User: The target is a cysteine hydrolase from a Candidatus Melainabacteria bacterium: MPSSQIELPQSSTALLLIDVINQLEFEDNEELLTGLPQLAQNLSRLKRAARQADTPVIYLNDNFNNWHSNFNEQLEACTKKGSKGRELAIALKPTKQDFFVLKPMHSGFFGTPLEILLDKLGAKTLILTGIAADICVMYTANDAYMRNYKLTIARDGVISNHQHMTDEALEKMHWLLKARILTVDELVSKFAKRD

The starting design is a 78-residue minibinder: MKKKFKVYDTETDEEYEFTILKDIKEEDDGFAEVLVEMRDIKTGKKKKKNVLIMLNKKGNPLGALSSDGRAFVKEEKQ

Predicted structure:
């Protein structure tokens, strides 16, 4: 099919949702699980505001070593009864306008077409959210910094197994990667000022 | 059955008021299948639909998933 049949939006900012379509089968993550309802509310608000401002939303999702699967199969698994990530996956259920990148490792850039997609969208600033603040979020932020993207992290749009791990990761990203640390409320307000 | 709450369709951004008419089946882990009346806030049009509702620990709605795959999220109060 000719590539000219698909028109991509143009935006200097992109919203990245990292590993939010997730069965959350990690052991010993009970504190993380108690935080999921608030995370789902925060990210749903942020995603809605971004979409209303015509900001691309990109899901960066681990393939969880399932090389025979695709993103829709992962979504189906996460929304079934018994999935610990069911509420989050339903609240953040991808739409037809969203973009999806499967990643084999922690960083959304490692071995993926993410940078090519971001170039086609015109994105220069990335808003990072998702799971885990000290792992996939931080590794993606590090790769983005080395590629000269400007970074914003949603302080209450990321989560780790323990709050101190989130706090420590945010501090390092701020100091080492020059990331702006904003709340979801602050970001929603920034999106609402379009026009 | 008088529980009412406002939601938006995550795909279309259309806003609805859900009214729970009937509990059908309670599921584990804060989910319940219910019959709702969906009132389109813009047009006033009404429609009945079975949805899987998501509840917080206090039993308050957070969102819903319909059998045809539409996801709805509760509008957060300021």
């Amino acid at each position: 099919m000719p590539s000219s049949q698909i028109e991509l939006p143009q935006s200097s900012t992109a919203l990245l949702l990292i590993d939010v379509i997730n069965q959350l089968e990690f052991e010993d993550n009970e504190e993380l699980l108690t935080g999921l309802p608030q995370l789902a509310q925060n990210l749903s608000r942020l995603k809605r505001a971004a979409r209303q401002a015509d900001t691309p939303v990109i899901y960066l999702n681990d393939n969880f070593n399932n090389w025979h699967s695709n993103f829709n199969e992962q979504l189906e698994a996460c929304t079934k009864k018994g999935s610990k990530g069911r509420e989050l996956a339903i609240a953040l259920k991808p739409t037809k306008q969203d973009f999806f990148v499967l990643k084999p490792m922690h960083s959304g850039f490692f071995g993926t077409p993410l940078e090519i997609l971001l170039d086609k969208l015109g994105a220069k600033t990335l808003i990072l959210t998702g799971i885990a603040a000290d792992i996939c979020v931080m590794y993606t932020a590090n790769d983005a910094y080395m590629r000269n993207y400007k970074l914003t992290i949603a302080r209450d749009g990321v989560i780790s197994n323990h709050q101190h791990m989130t706090d420590e990761a945010l501090e390092k990203m701020h100091w080492l990667l020059k990331a702006r640390i904003l709340t979801v409320d602050e970001l929603v307000s920034k999106f609402a000022k379009r026009d | 059955m008088k529980k009412k709450f406002k939601v938006y369709d995550t795909e279309t951004d259309e806003e609805y008021e859900f009214t729970i008419l009937k509990d059908i089946k309670e599921e584990d882990d804060g989910f319940a299948e219910v019959l709702v009346e969906m009132r389109d806030i813009k047009t006033g049009k009404k429609k009945k639909k079975n949805v899987l509702i998501m509840l917080n620990k206090k039993g308050n709605p957070l969102g819903a998933l319909s059998s045809d795959g539409r996801a709805f999220v509760k509008e957060e109060k300021q």

How does it sit on the target?

Model: Its strands and loops lie against a mostly helical surface. Binder D13, E15 and E75 form salt bridges with target R48, while binder M54, L65, A71 and V73 cover a patch around target E87, I90, A91 and K93. All structures and binding effects here are model predictions, not experimental findings. Each trial is compared with the parent, the best binder so far.

User: The first trial is L65G. What comes of replacing this leucine, which rests against target I90 and K93?

Model: The variant is far less likely to bind, by the model, and cannot be placed reliably. Glycine probably removes nonpolar packing and loosens the strand.

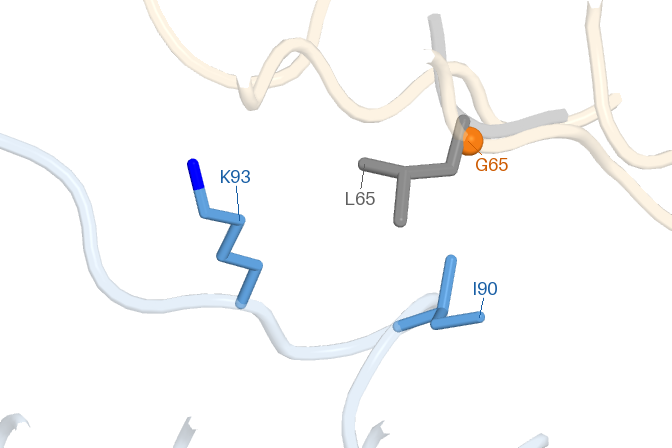
L65G is shown with the old side chain in gray, the new residue in orange, and target I90 and K93 in blue. Dashes in these pictures mark polar contacts in a single prediction; only those that persist from model to model count as bonds in the text.

User: What about T10A/E11L? Both loop residues hydrogen-bond to target R51 through their backbones, and E11 also contacts target T95 and K96.

Model: It comes out far behind in the prediction, with no dependable pose. The loop may need its polar side chains, but the two effects cannot be separated.

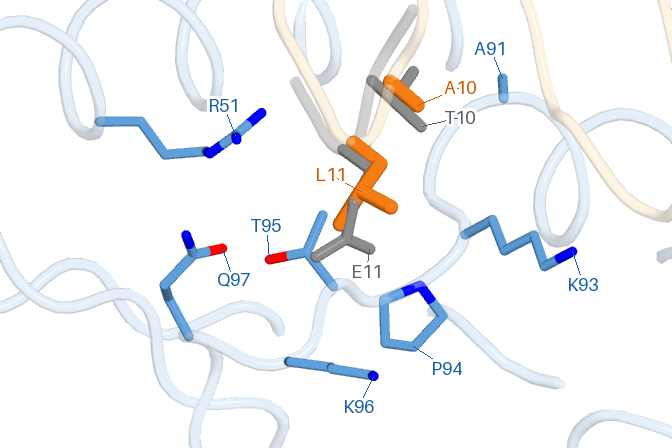
T10A/E11L is shown near target R51, K93, T95 and K96.

User: And K77P, at a loop lysine with no lasting target contact?

Model: Predicted binding is about the same. Proline finds no steady partner either, and the starting design remains the parent.

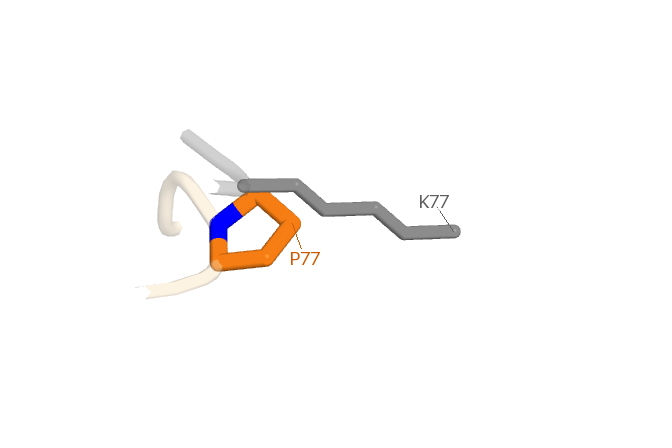
K77P is shown with no target residue close enough to draw.

User: Next is D28R/V73M. Binder D28, in a loop, grazes target K81, and V73, on a strand, touches target A91.

Model: The pair is predicted to bind more tightly and becomes the parent. R28 forms a salt bridge with target E87, and M73 reaches target S44 as well as A91. The pose shifts: binder Y8 gains hydrogen bonds to target S44 and R45, while binder E11 leaves target T95 and K96. Either the complementary charge or the longer side chain could be responsible.

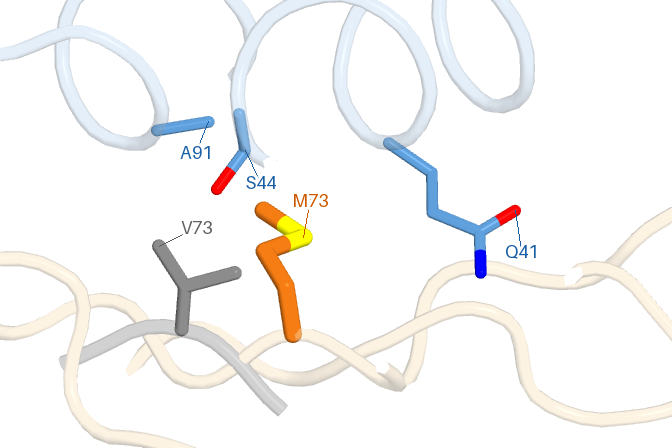
V73M is shown beside target Q41, S44 and A91.

User: How does E15R/L52M fare? Both sit on strands, with E15 paired to target R48 and L52 just brushing target E87.

Model: The modelled interface deteriorates. R15 puts a positive charge beside target R48, binder D13 loses its hydrogen bond to target Q52, and M52 has no stable contact. Repulsion is a plausible cause, though E15R is not tested alone.

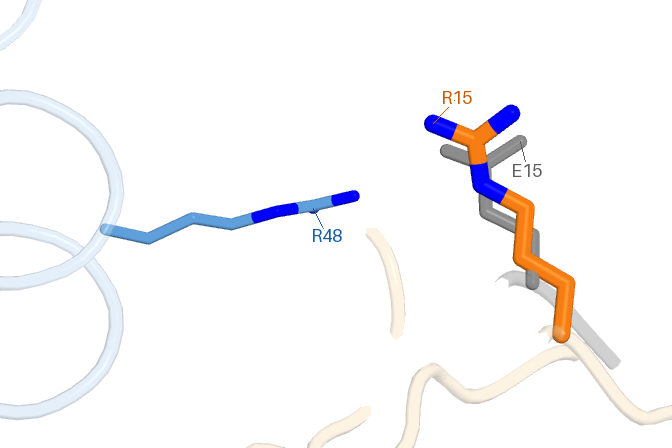
E15R is shown next to target R48.

User: G30E/K74R changes two loop residues. G30 lies at the edge of target P37, and the K74 backbone hydrogen-bonds to target Q41. What happens?

Model: This design is predicted to bind more weakly. In a shifted pose, E30 has no regular partner, R74 only skims target Q41, and binder M54 and L62 lose packing against target P37 and Q38, respectively. Either substitution might cause the shift.

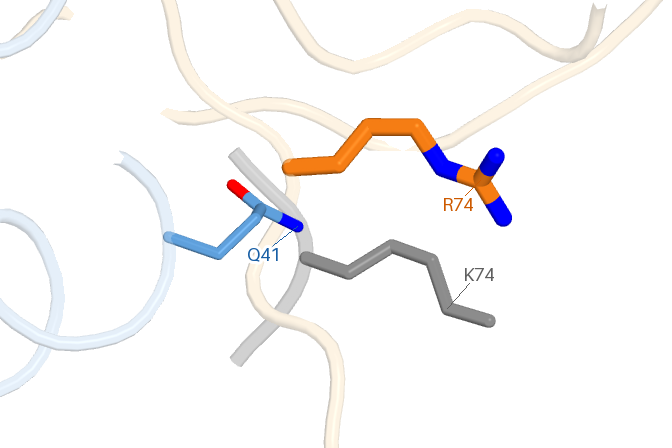
K74R is shown near target Q41.

User: What of E76N, in a loop whose backbone bonds to target Q41 at this position?

Model: It comes out behind in the prediction. N76 lies against target R45 instead, so losing the backbone hydrogen bond may be the cost.

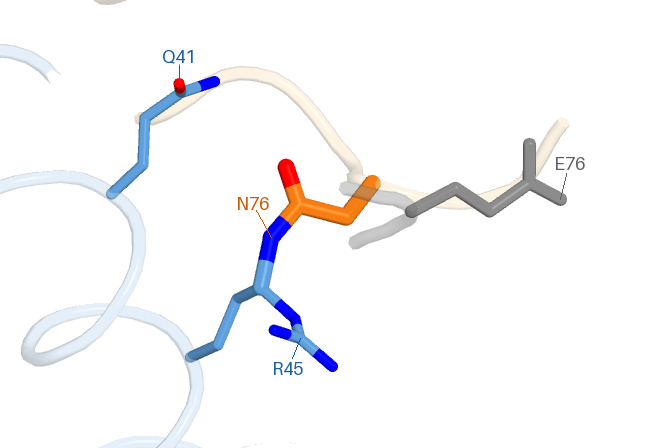
E76N is shown with target Q41 and R45.

User: Binder L65 now touches target E87, I90 and A91. What does L65I do?

Model: The prediction is essentially level, so the parent keeps leucine. Isoleucine still contacts target E87 and I90, though not A91. Together with the glycine result, this suggests that nonpolar bulk matters more than exact shape.

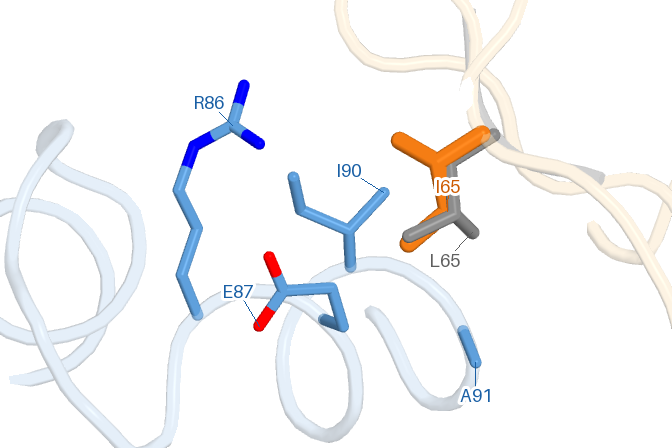
L65I is shown among target R86, E87, I90 and A91.

User: And M54D, where the strand methionine leans on target P37?

Model: By the model, binding becomes much less likely, and no trustworthy pose emerges. Aspartate is shorter and charged, and probably pays heavily for shedding water beside a nonpolar proline ring.

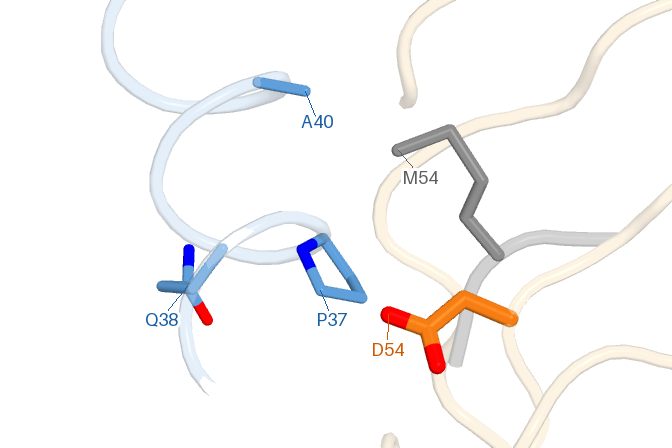
M54D is laid onto the earlier design's pose, near target P37, Q38 and A40.

User: Next comes G69K/K77P. The backbone of strand residue G69 hydrogen-bonds to target K93, and K77 now has a salt bridge with target D156.

Model: The modelled interface improves, and both substitutions are carried forward. K69 keeps the backbone bond, hydrogen-bonds to target T79, and packs against target T79 and I90. P77 trades the salt bridge for contact with target R45. Lysine's nonpolar stem and polar tip seem to suit that mixed surface. The earlier neutral K77P result points toward G69K, but it comes from a different parent.

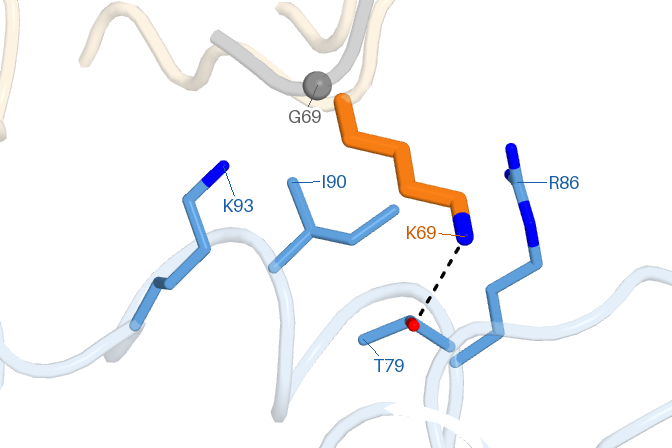
G69K is shown with target T79, R86, I90 and K93.

User: What about K74R alone? The lysine's backbone still bonds to target Q41.

Model: It comes out ahead in the prediction and becomes the parent. R74 keeps that bond, and binder L65 gains packing against target I90. The local contacts do not explain the gain. The earlier setback with G30E/K74R may reflect G30E or the different parent.

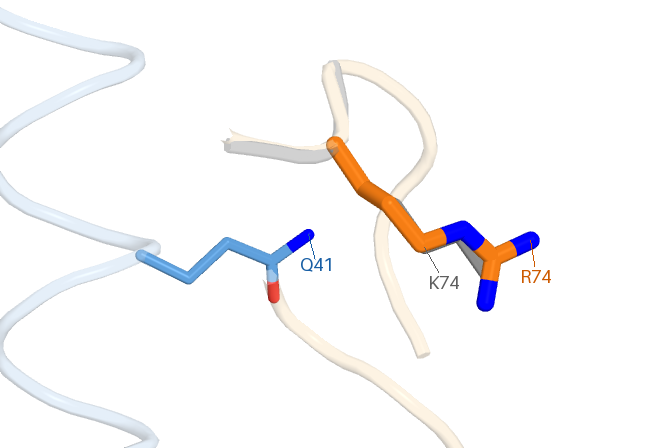
K74R is shown beside target Q41.

User: L62I/A71S alters two strand residues. L62 covers target P37, Q38 and Q41, and A71 sits against target I90 and A91. How does it compare?

Model: Weaker binding is predicted. I62 loses target Q38, and binder L65 loses target A91, although S71 keeps its packing and adds a hydrogen bond to the target I90 backbone. That bond may not repay the lost packing or the burial of a hydroxyl.

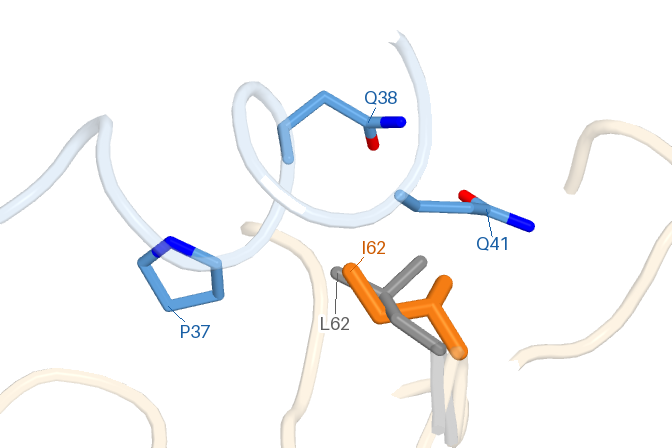
L62I is shown against target P37, Q38 and Q41.

User: And E15G/E76L? E15 pairs with target R48, and the E76 backbone bonds to target Q41.

Model: The modelled interface deteriorates sharply. G15 loses the salt bridge, L76 rests on target R45 instead of bonding to Q41, and binder Y8 loses hydrogen bonds to target S44 and R45. Gains around target E87 and P37 apparently cannot compensate, and both substitutions may contribute.

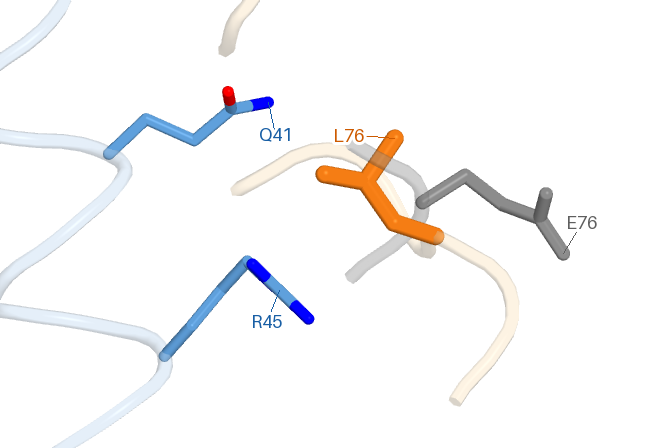
E76L is shown near target Q41 and R45.

User: E15D/L62Q replaces that same partner of target R48, along with the leucine over target P37, Q38 and Q41. What follows?

Model: It falls far behind in the prediction. D15 retains the salt bridge, while Q62 hydrogen-bonds to the target P37 backbone and keeps packing only against target Q41. The pose also shifts. Aspartate's shorter reach or the loss of leucine's nonpolar surface could explain this.

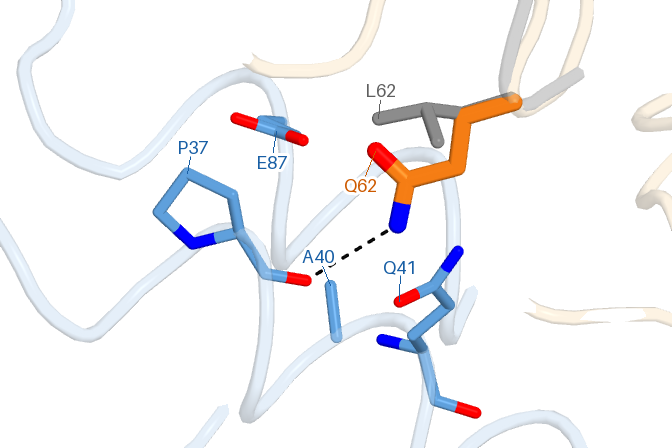
L62Q is shown near target P37, A40, Q41 and E87, with the old binder laid onto the new pose.

User: How about E75V? This loop glutamate has a salt bridge with target R48 and a backbone hydrogen bond to target R45.

Model: It is predicted to bind much more weakly. Valine loses both interactions and scarcely reaches target R48. As a lone substitution, it gives good reason to think that glutamate's charge and length matter here.

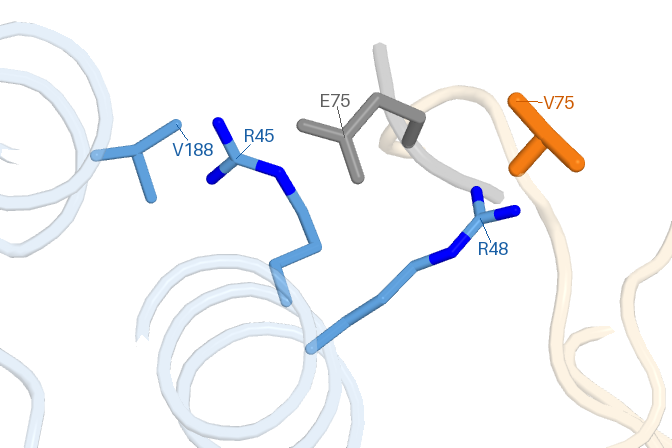
E75V is shown with target R45, R48 and V188.

User: E11Q/E75A changes the same glutamate, with its links to target R45 and R48, plus E11, now paired with target K93. What is the result?

Model: The model rates it far less likely to bind and settles on no reliable placement. Both substitutions remove a charge used in a salt bridge. The result agrees with E75V, but the share due to E11Q is unknown.

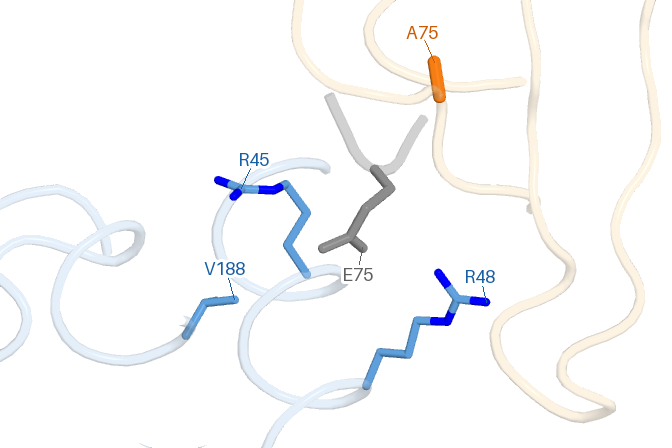
E75A is laid onto the earlier design's pose, beside target R45, R48 and V188.

User: What does D13T/F31L do? On their strands, D13 pairs with target R48 and hydrogen-bonds to target Q52, while F31 lies against target E87.

Model: Predicted binding is far weaker. T13 loses both polar links and hardly meets target R48, while L31 still touches target E87. Binder K69 also loses target T79. The missing acid is a likely cause, though F31L cannot be excluded.

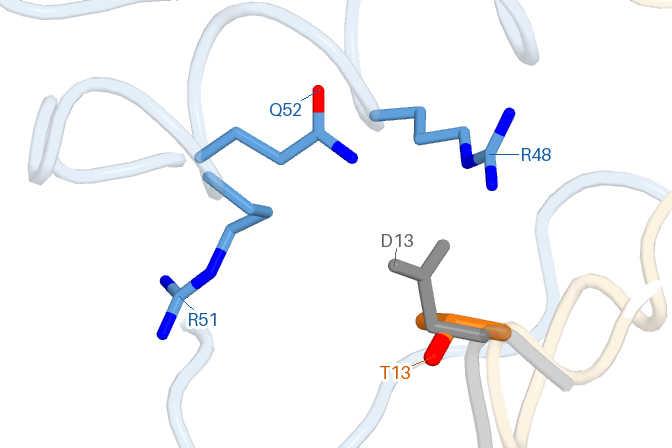
D13T is shown near target R48, R51 and Q52.

User: Which design is best overall?

Model: The one carrying D28R/G69K/V73M/K74R/K77P comes out far ahead of the start in the prediction, with a confidently modelled interface: MKKKFKVYDTETDEEYEFTILKDIKEERDGFAEVLVEMRDIKTGKKKKKNVLIMLNKKGNPLGALSSDKRAFMREEPQ

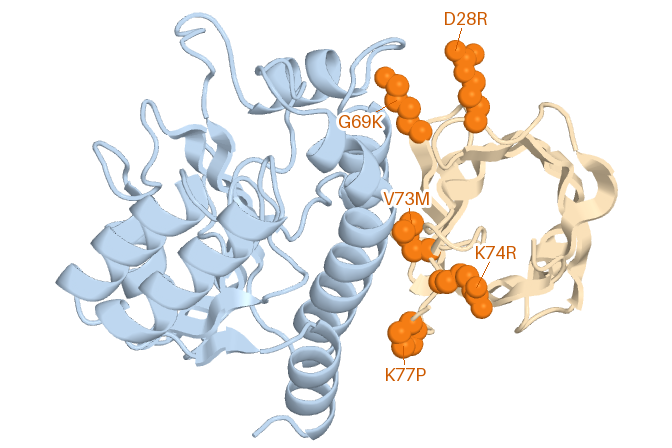
The final complex shows the target in pale blue, the binder in pale orange, and side chains that differ from the start as orange spheres.

User: What does this target want from a binder?

Model: The predictions favor acidic side chains around target R48, supplied by binder D13, E15 and E75, with the clearest evidence for E75. Binder Y8 packs against that same arginine, while the backbone of binder residues 74 to 76 hydrogen-bonds to target Q41 and R45.

They also favor nonpolar packing: binder M54, L62 and M73 along the target helix from P37 to S44, and binder A71 with leucine or isoleucine at 65 over target I90. Binder K69 extends the interface to target T79, and arginine is preferred at binder position 74, for unclear reasons.

The predictions argue against removing or reversing the charges facing target R48, stripping bulk from binder position 65, placing aspartate at 54, or disturbing the loop at 76. They also give no support for trading nonpolar packing at binder positions 62 and 71 for an extra hydrogen bond.